# Nanobody mutations at the yeast HUB1 interface

The target was the ubiquitin-like modifier HUB1 from Saccharomyces cerevisiae.

Target sequence: MIEVVVNDRLGKKVRVKCLAEDSVGDFKKVLSLQIGTQPNKIVLQKGGSVLKDHISLEDYEVHDQTNLELYYL

Starting nanobody, numbered sequentially rather than by an antibody scheme: ELQLVESGGGLVQAGGSLTVSCAASGFSISRVNVGWSRQAPGKERELVAMIAIDGETKYADTVEGRFTISRDNAKNTLYLQMNSLKPEDTAMYYCVAAILIVSDDDTYIEEYWGQGTQVTVSG

The predicted pose of the binder on its target:
């Protein structure tokens, strides 16, 4: 169980608990429920790179307290 | 060629109101995320408002309740209505478009910025 920090770029940080082996797509489903949107309306970035839905968080080296950036589409 | 041109900045007294505009050309603002970012002297740029493709708006806490973002798709123009202005709102205001670029194995966000329009709040 890790906690990932999602910065919405408007001054809010959302903390999401998940498993490192979760796919980005499954992570986005959990995040979307927390923030009141749909997974297909958001994109996540790590270090300027967009995270693809079918790849795991651990494959992107997302660890506990990793910061991701949220872009609304 | 993609262009964003801001206008409508100026000097206004605290408590006053001002609307800034952004005319877009080379793309449709209804098909991308567009927003307003500002930069005060000596500070980092901060995103203050955005409007998503589906029309949903979001605001930074520092401006929520005072600023309203809107767009006119027929005029391809983005607006920011600023009410109850404070001296700390003094900044260069930039129109920003964020475009998701998707290719076979390469996906990234490309941002386009206007030149900015100065808003100065005195008092």
């Amino acid at each position: 169980m890790i906690e990932v920090v999602v910065n919405d770029r408007l001054g809010k940080k959302v903390r999401v608990k998940c498993l490192a082996e979760d796919s980005v797509g499954d992570f986005k489903k959990v995040l979307s429920l927390q923030i009141g949107t749909q997974p297909n309306k958001i994109v996540l970035q790590k270090g300027g790179s967009v995270l693809k839905d079918h790849i795991s968080l651990e494959d992107y080296e997302v660890h506990d307290q990793t910061n991701l950036e949220l872009y609304y589409l | 060629e993609l262009q964003l041109v801001e206008s409508g900045g100026g000097l206004v007294q605290a408590g006053g109101s001002l609307t800034v505009s952004c005319a877009a050309s080379g793309f449709s603002i209804s098909r991308v995320n567009v927003g307003w970012s500002r930069q005060a002297p000596g500070k980092e740029r901060e995103l203050v408002a955005m409007i998503a493709i589906d029309g949903e708006t979001k605001y930074a806490d520092t401006v929520e309740g005072r600023f309203t973002i809107s767009r006119d798709n027929a005029k391809n123009t983005l607006y920011l209505q600023m009410n109850s202005l404070k001296p700390e709102d003094t900044a260069m205001y930039y129109c920003v478009a964020a475009i998701l670029i998707v290719s076979d194995d390469d996906t990234y966000i490309e941002e386009y910025w206007g030149q900015g329009t100065q808003v100065t709040v005195s008092g």

All structures and effects on binding described here were computed predictions, not laboratory measurements.

## The CDRs and the target's C-terminus

Variant 1 combined p.Asn33Pro in CDR1 with p.Ala98Phe in CDR3. Asn33 had hydrogen-bonded to the backbone of target Tyr72, while Ala98 had made no lasting contact. The model suggested that the pair left affinity higher than before, and this became the current lead.

Pro33 rested against target Leu73 and Phe98 against target Tyr71. Elsewhere in CDR3, Asp106, Thr107 and Ile109 gained contacts with target Ser49, Val50 and Val43, respectively, while Leu100 let go of target Val43 and Leu73. Covering the target's hydrophobic end probably helped, though neither mutation was tested alone.

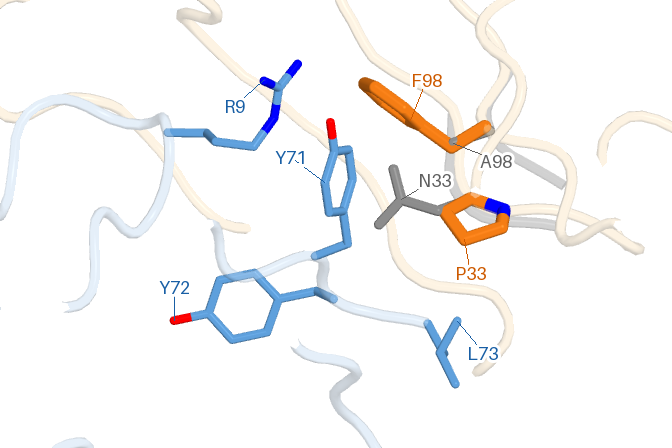
Mutations p.Asn33Pro and p.Ala98Phe, with old side chains in gray, new ones in orange, and target Arg9, Tyr71, Tyr72 and Leu73 in blue. Each close-up shows one of several predicted models, with close polar atoms joined by dashes; the text follows the consensus of the predictions, so the two can differ.

Variant 2 paired p.Ile53Trp in CDR2 with p.Glu111Gln in CDR3. Ile53 had leaned on target Leu73, and Glu111 had grazed target Arg9 and Tyr71. The predicted binding outlook was strongly negative, so the current lead stayed.

Trp53 packed against target Leu73 and hydrogen-bonded to its backbone, and Gln111 bonded to target Tyr71. However, binder Asp106 lost its bond to target Ser49, and Ile109 lost its contact with target Val43 and its backbone bond to target Gln45. The new interactions may have come at the expense of CDR3's fit.

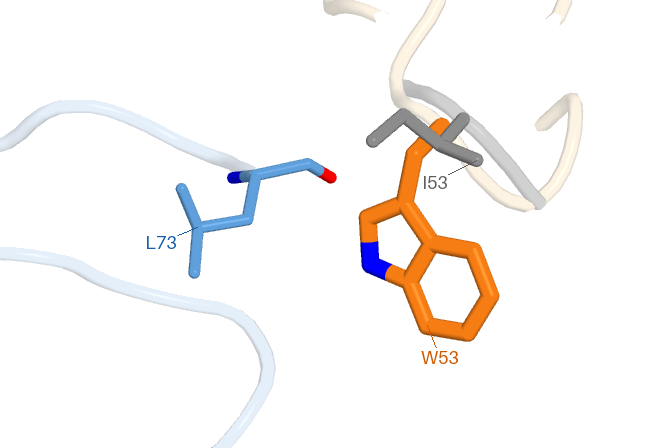
Mutation p.Ile53Trp beside target Leu73.

## Around target Val50 and Tyr72

Variant 3 carried only p.Thr107Val in CDR3. Thr107 had lain against target Val50, their backbones joined by a hydrogen bond. The computed verdict was reduced binding, and the mutation was dropped.

Val107 kept both interactions, but its neighbors shifted. Binder Asp105 reached target Lys52, Asp106 released target Ser49, and Ile109 traded its packing with target Val43 and bond to target Gln45 for contact with target Val50. Valine resembles threonine with a methyl replacing the hydroxyl, so the loop may have preferred a polar side chain here.

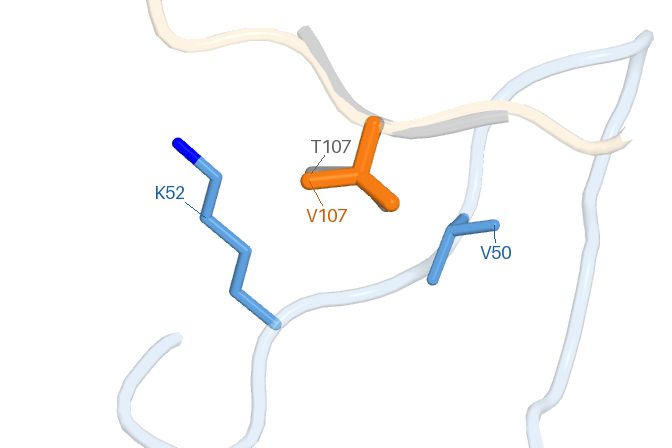
Mutation p.Thr107Val with target Val50 and Lys52.

Variant 4 brought together p.Pro33Val, p.Ile53Leu, p.Lys58Arg and p.Ile99Val, spanning all three CDRs. Pro33 and Ile53 had touched target Leu73, Lys58 had lain along target Leu10 and Tyr72, and Ile99 had lacked a regular partner. The model's call was that binding was about flat, and the current lead was retained.

Val33 and Leu53 still met target Leu73, while Arg58 kept only target Tyr72. Binder Tyr59 gained a backbone bond to target Lys12, but CDR3 lost hydrogen bonds to target Ser49 and Val50 and contact with target Val43. These conservative swaps may have been individually mild or may have offset one another.

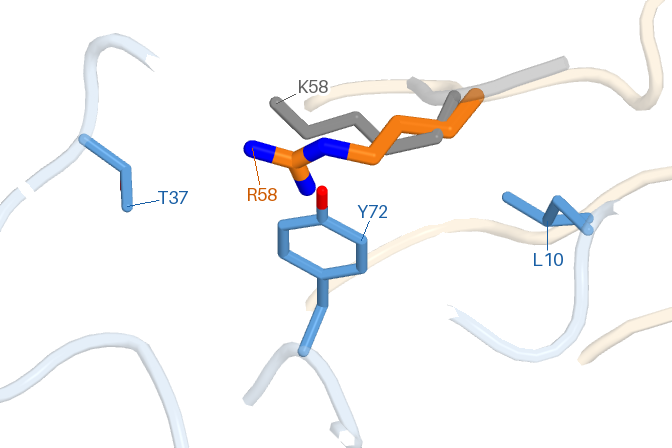
Mutation p.Lys58Arg with target Leu10, Thr37 and Tyr72.

Variant 5 introduced p.Met50Val and p.Ala52Ile in CDR2, along with p.Thr107Asn. Met50 had pressed on target Tyr72, Ala52 had brushed target Leu73, and Thr107 had held target Val50. The mutations were predicted to compromise affinity slightly and were not kept.

The binder's shorter Val50 lost target Tyr72 and only skimmed target Leu10, whereas Ile52 reached target Tyr72 and Leu73. Asn107 preserved threonine's contacts. The added bulk at position 52 perhaps fell short of replacing the methionine.

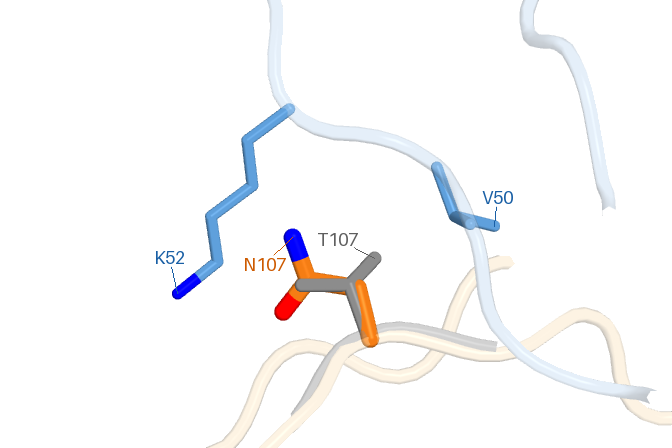
Mutation p.Thr107Asn with target Val50 and Lys52.

## CDR3 along target Val43 to Lys52

Variant 6 comprised p.Tyr108Asn, p.Ile109Tyr and p.Glu111Thr. Ile109 had nestled against target Val43 and Tyr71, with a backbone hydrogen bond to target Gln45. Tyr108 had made glancing contact with target Gln45, Gly48 and Val50, as had Glu111 with target Arg9 and Tyr71. The model suggested that affinity ended far lower than before, and the current lead stood.

The nanobody could not be placed reliably on the target, leaving its new contacts unknown. Tyrosine may have been too large for the isoleucine's site, but the other mutations could also have contributed.

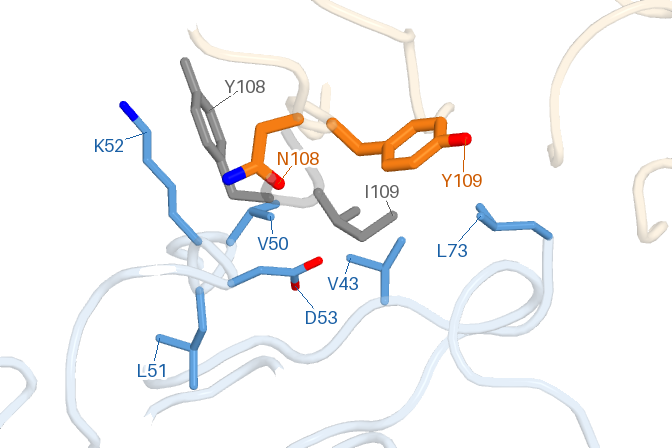
Mutations p.Ile109Tyr and p.Tyr108Asn, with the old binder overlaid on the new pose, near target Val43, Val50, Lys52 and Leu73.

Variant 7 joined p.Ile29Val in CDR1 to p.Asp106Arg. Ile29 had made no sustained contact, and Asp106 had hydrogen-bonded to target Ser49. The modelled binding outlook was mildly positive, making this the current lead.

Arg106 lay against target Ser49 and bonded to the backbone of target Gly48, while Val29 remained unengaged. Arginine's reach and hydrogen-bond donors plausibly suited this target loop, although an indirect effect of Val29 was not excluded.

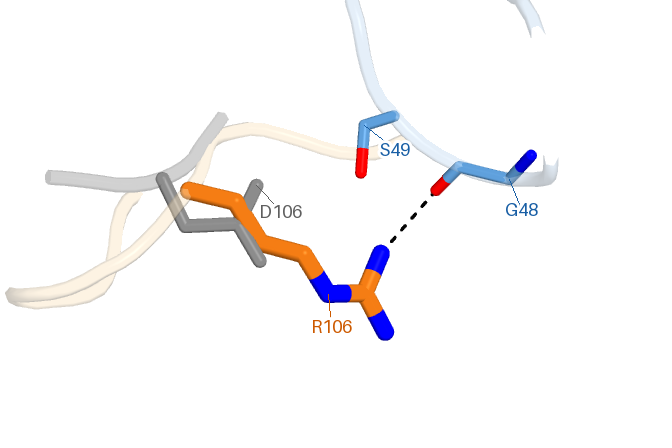
Mutation p.Asp106Arg with target Gly48 and Ser49.

Variant 8 tested p.Ser103Asp with p.Thr107Glu. Ser103 had lacked a stable partner, and Thr107 had paired with target Val50. The predicted verdict was essentially unchanged binding, so the current lead remained.

Glu107 kept the backbone bond and packing, and Asp103 found no partner. Binder Asp105 gained a salt bridge and backbone bond to target Lys52, and Lys58 touched target Leu10, but Arg106 lost its bond to target Gly48. A backbone pairing can accommodate different side chains, which may explain why glutamate was tolerated.

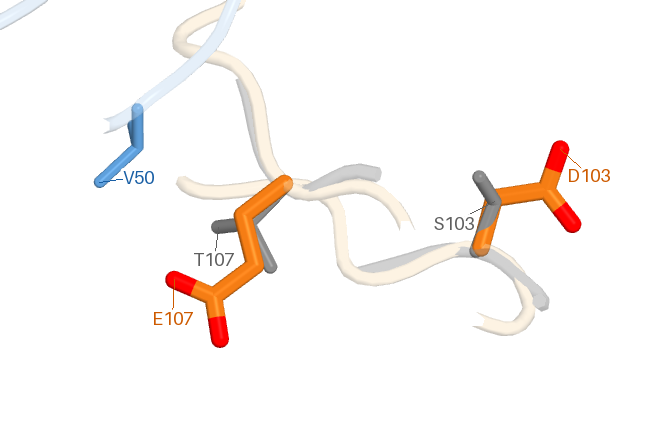
Mutations p.Thr107Glu and p.Ser103Asp with target Val50.

Variant 9 combined p.Val102Thr, p.Asp104Gly, p.Thr107Glu and p.Tyr108Trp. Val102 and Asp104 had made no persistent contacts, Thr107 had held target Val50, and Tyr108 had skimmed target Gln45 and Gly48 through Val50. The model's call was that binding was up, and all four entered the current lead.

The mutated residues themselves gained no contacts, and Trp108 still touched only lightly. Nearby, binder Asp105 gained a backbone bond to target Lys52, and Arg106 bonded to target Ser49. Glycine's flexibility might have let the loop settle, but no single mutation could be credited.

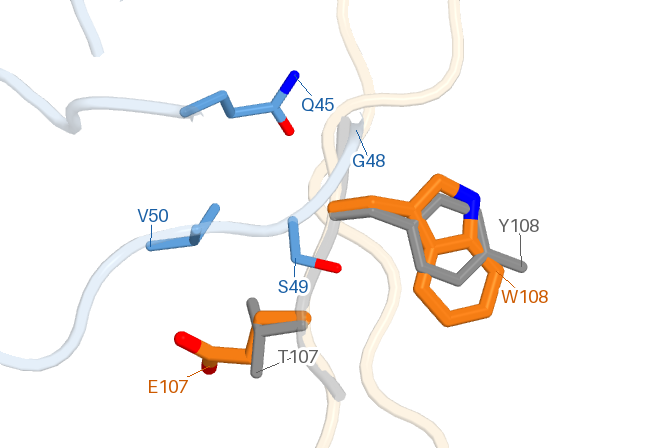
Mutations p.Thr107Glu and p.Tyr108Trp with target Gln45, Gly48, Ser49 and Val50.

## The hydrophobic patch and its periphery

Variant 10 contained p.Ile53Leu, p.Ser103Asp and p.Glu110Gln. Ile53 had rested on target Leu73, while neither CDR3 residue had engaged the target consistently. The mutations were predicted to boost affinity slightly and were carried forward.

Leu53 kept the packing and restored a bond between its backbone and that of target Leu73, seen earlier in the starting design. Asp103 and Gln110 stayed unengaged. Leucine's shape may have helped, but it had not produced this bond in variant 4, so context probably mattered.

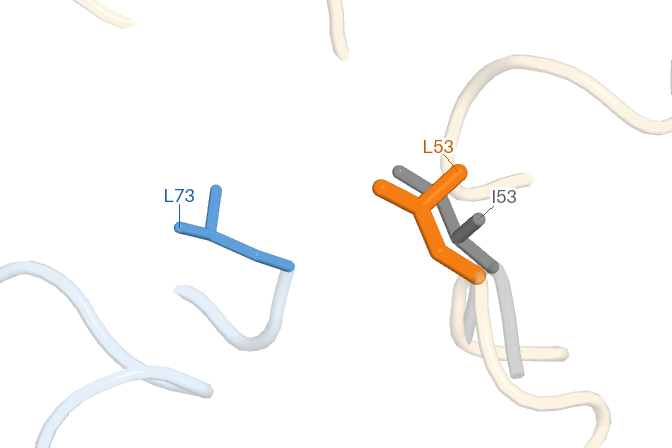
Mutation p.Ile53Leu beside target Leu73.

Variant 11 made one mutation, p.Arg31Ser, at a CDR1 position that had formed no lasting target contact. The model suggested that it left affinity a little higher, and the variant became the current lead. Ser31 had no partner either, so the contacts did not explain the gain.

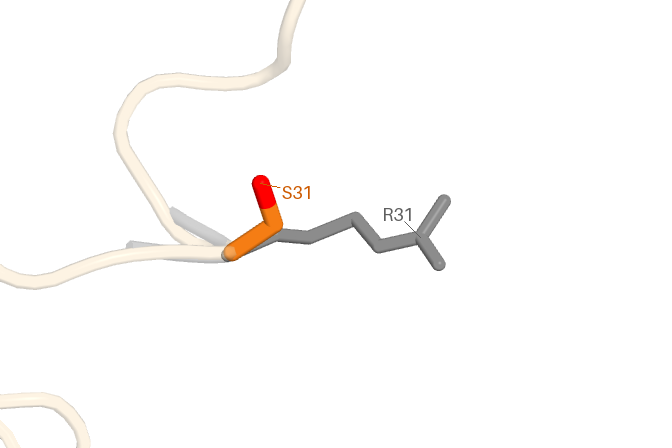
Mutation p.Arg31Ser, with no target residue near enough to draw.

Variant 12 grouped p.Glu107Leu, p.Ile109Asn and p.Glu111Gln. Glu107 had paired with target Val50, Ile109 had sat among target Val43, Gln45 and Tyr71, and Glu111 had brushed target Arg9 and Tyr71. The computed binding outlook was sharply negative, and none was adopted.

No dependable binding arrangement emerged. A polar asparagine would be expected to fit poorly in the largely hydrophobic site of Ile109. As in variant 6, however, Glu111 and another loop residue had also changed, so the cause was not isolated.

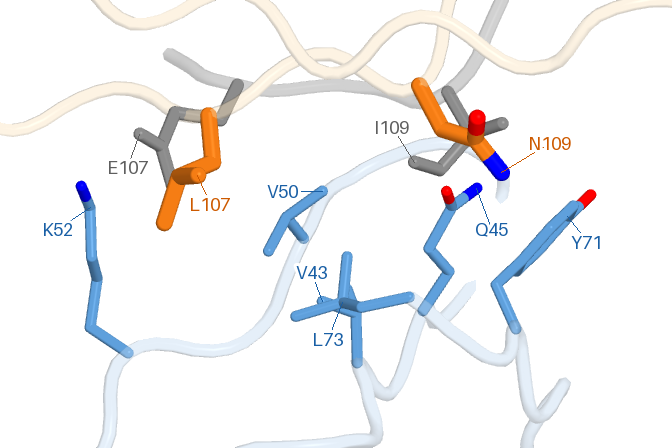
Mutations p.Ile109Asn and p.Glu107Leu with target Val43, Gln45, Val50, Lys52, Tyr71 and Leu73.

Variant 13 carried p.Pro33Val, p.Glu56Asp and p.Phe98Leu. Pro33 had met target Leu73, Phe98 had covered target Tyr71, and Glu56 in CDR2 had lacked a regular contact. The modelled verdict was reduced binding, leaving the current lead in place.

Val33 still touched target Leu73 and Asp56 stayed free, but Leu98 only grazed target Arg9 and Tyr71. Binder Leu53 also lost its backbone bond to target Leu73. Loss of the aromatic packing seemed the likeliest cause, since Val33 had appeared in the roughly neutral variant 4.

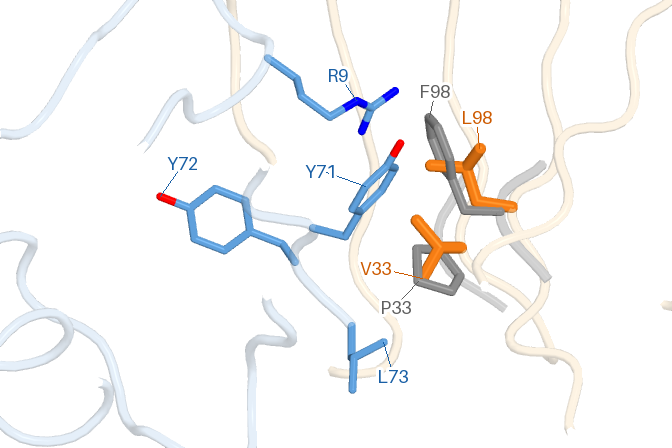
Mutations p.Pro33Val and p.Phe98Leu with target Arg9, Tyr71, Tyr72 and Leu73.

Variant 14 tested p.Ser28Ala in CDR1, where serine had made no sustained contact. The model's call was that binding was roughly flat, and the mutation was not kept. Ala28 likewise had no partner, which probably explained the indifference, although framework Asp61 gained packing against target Lys12.

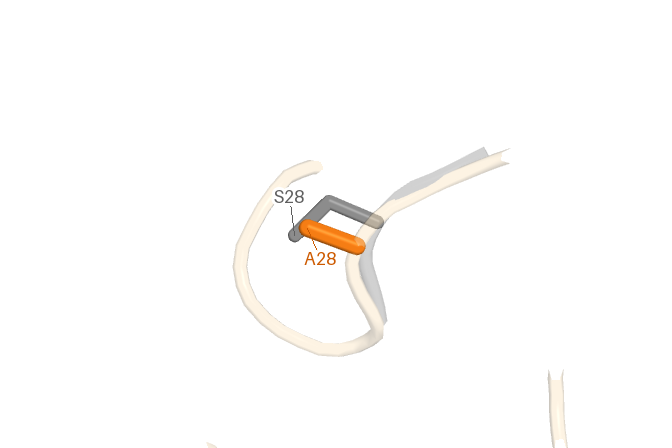
Mutation p.Ser28Ala, with no target residue close enough to show.

## The whole interface

The best design was variant 11, which included the mutations of variants 1, 7, 9 and 10. Its interface was confidently modelled, and its predicted binding was far better than that of the starting nanobody.

Final sequence: ELQLVESGGGLVQAGGSLTVSCAASGFSVSSVPVGWSRQAPGKERELVAMIALDGETKYADTVEGRFTISRDNAKNTLYLQMNSLKPEDTAMYYCVAFILITDGDREWIQEYWGQGTQVTVSG

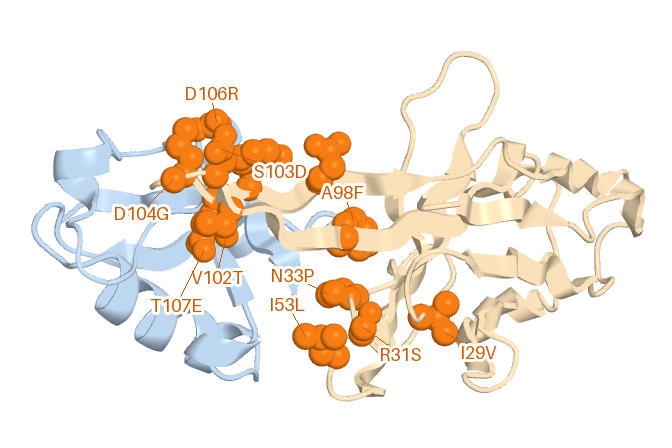
The final complex, with the target in pale blue, the binder in pale orange, and side chains that differ from the start as orange spheres.

The predictions favored hydrophobic cover for the target's C-terminal residues: aromatic Phe98 on target Tyr71, the long side chains of Met50 and Lys58 on target Tyr72, and Pro33 and Leu53 on target Leu73. Aliphatic Ile109 bridged target Val43, Gln45 and Tyr71. Framework Leu47 touched target Leu10 and acidic Asp54 formed a salt bridge with target Lys41, though neither was varied.

Along the target's Gly48 to Lys52 loop, the predictions favored polar residues and backbone hydrogen bonds, supplied by binder Asp105, Arg106 and Glu107. They disfavored valine at binder position 107. With less certainty, because these mutations came in groups, they also argued against tryptophan at position 53, shrinking Met50 or Phe98, and especially replacing Ile109 or Glu111.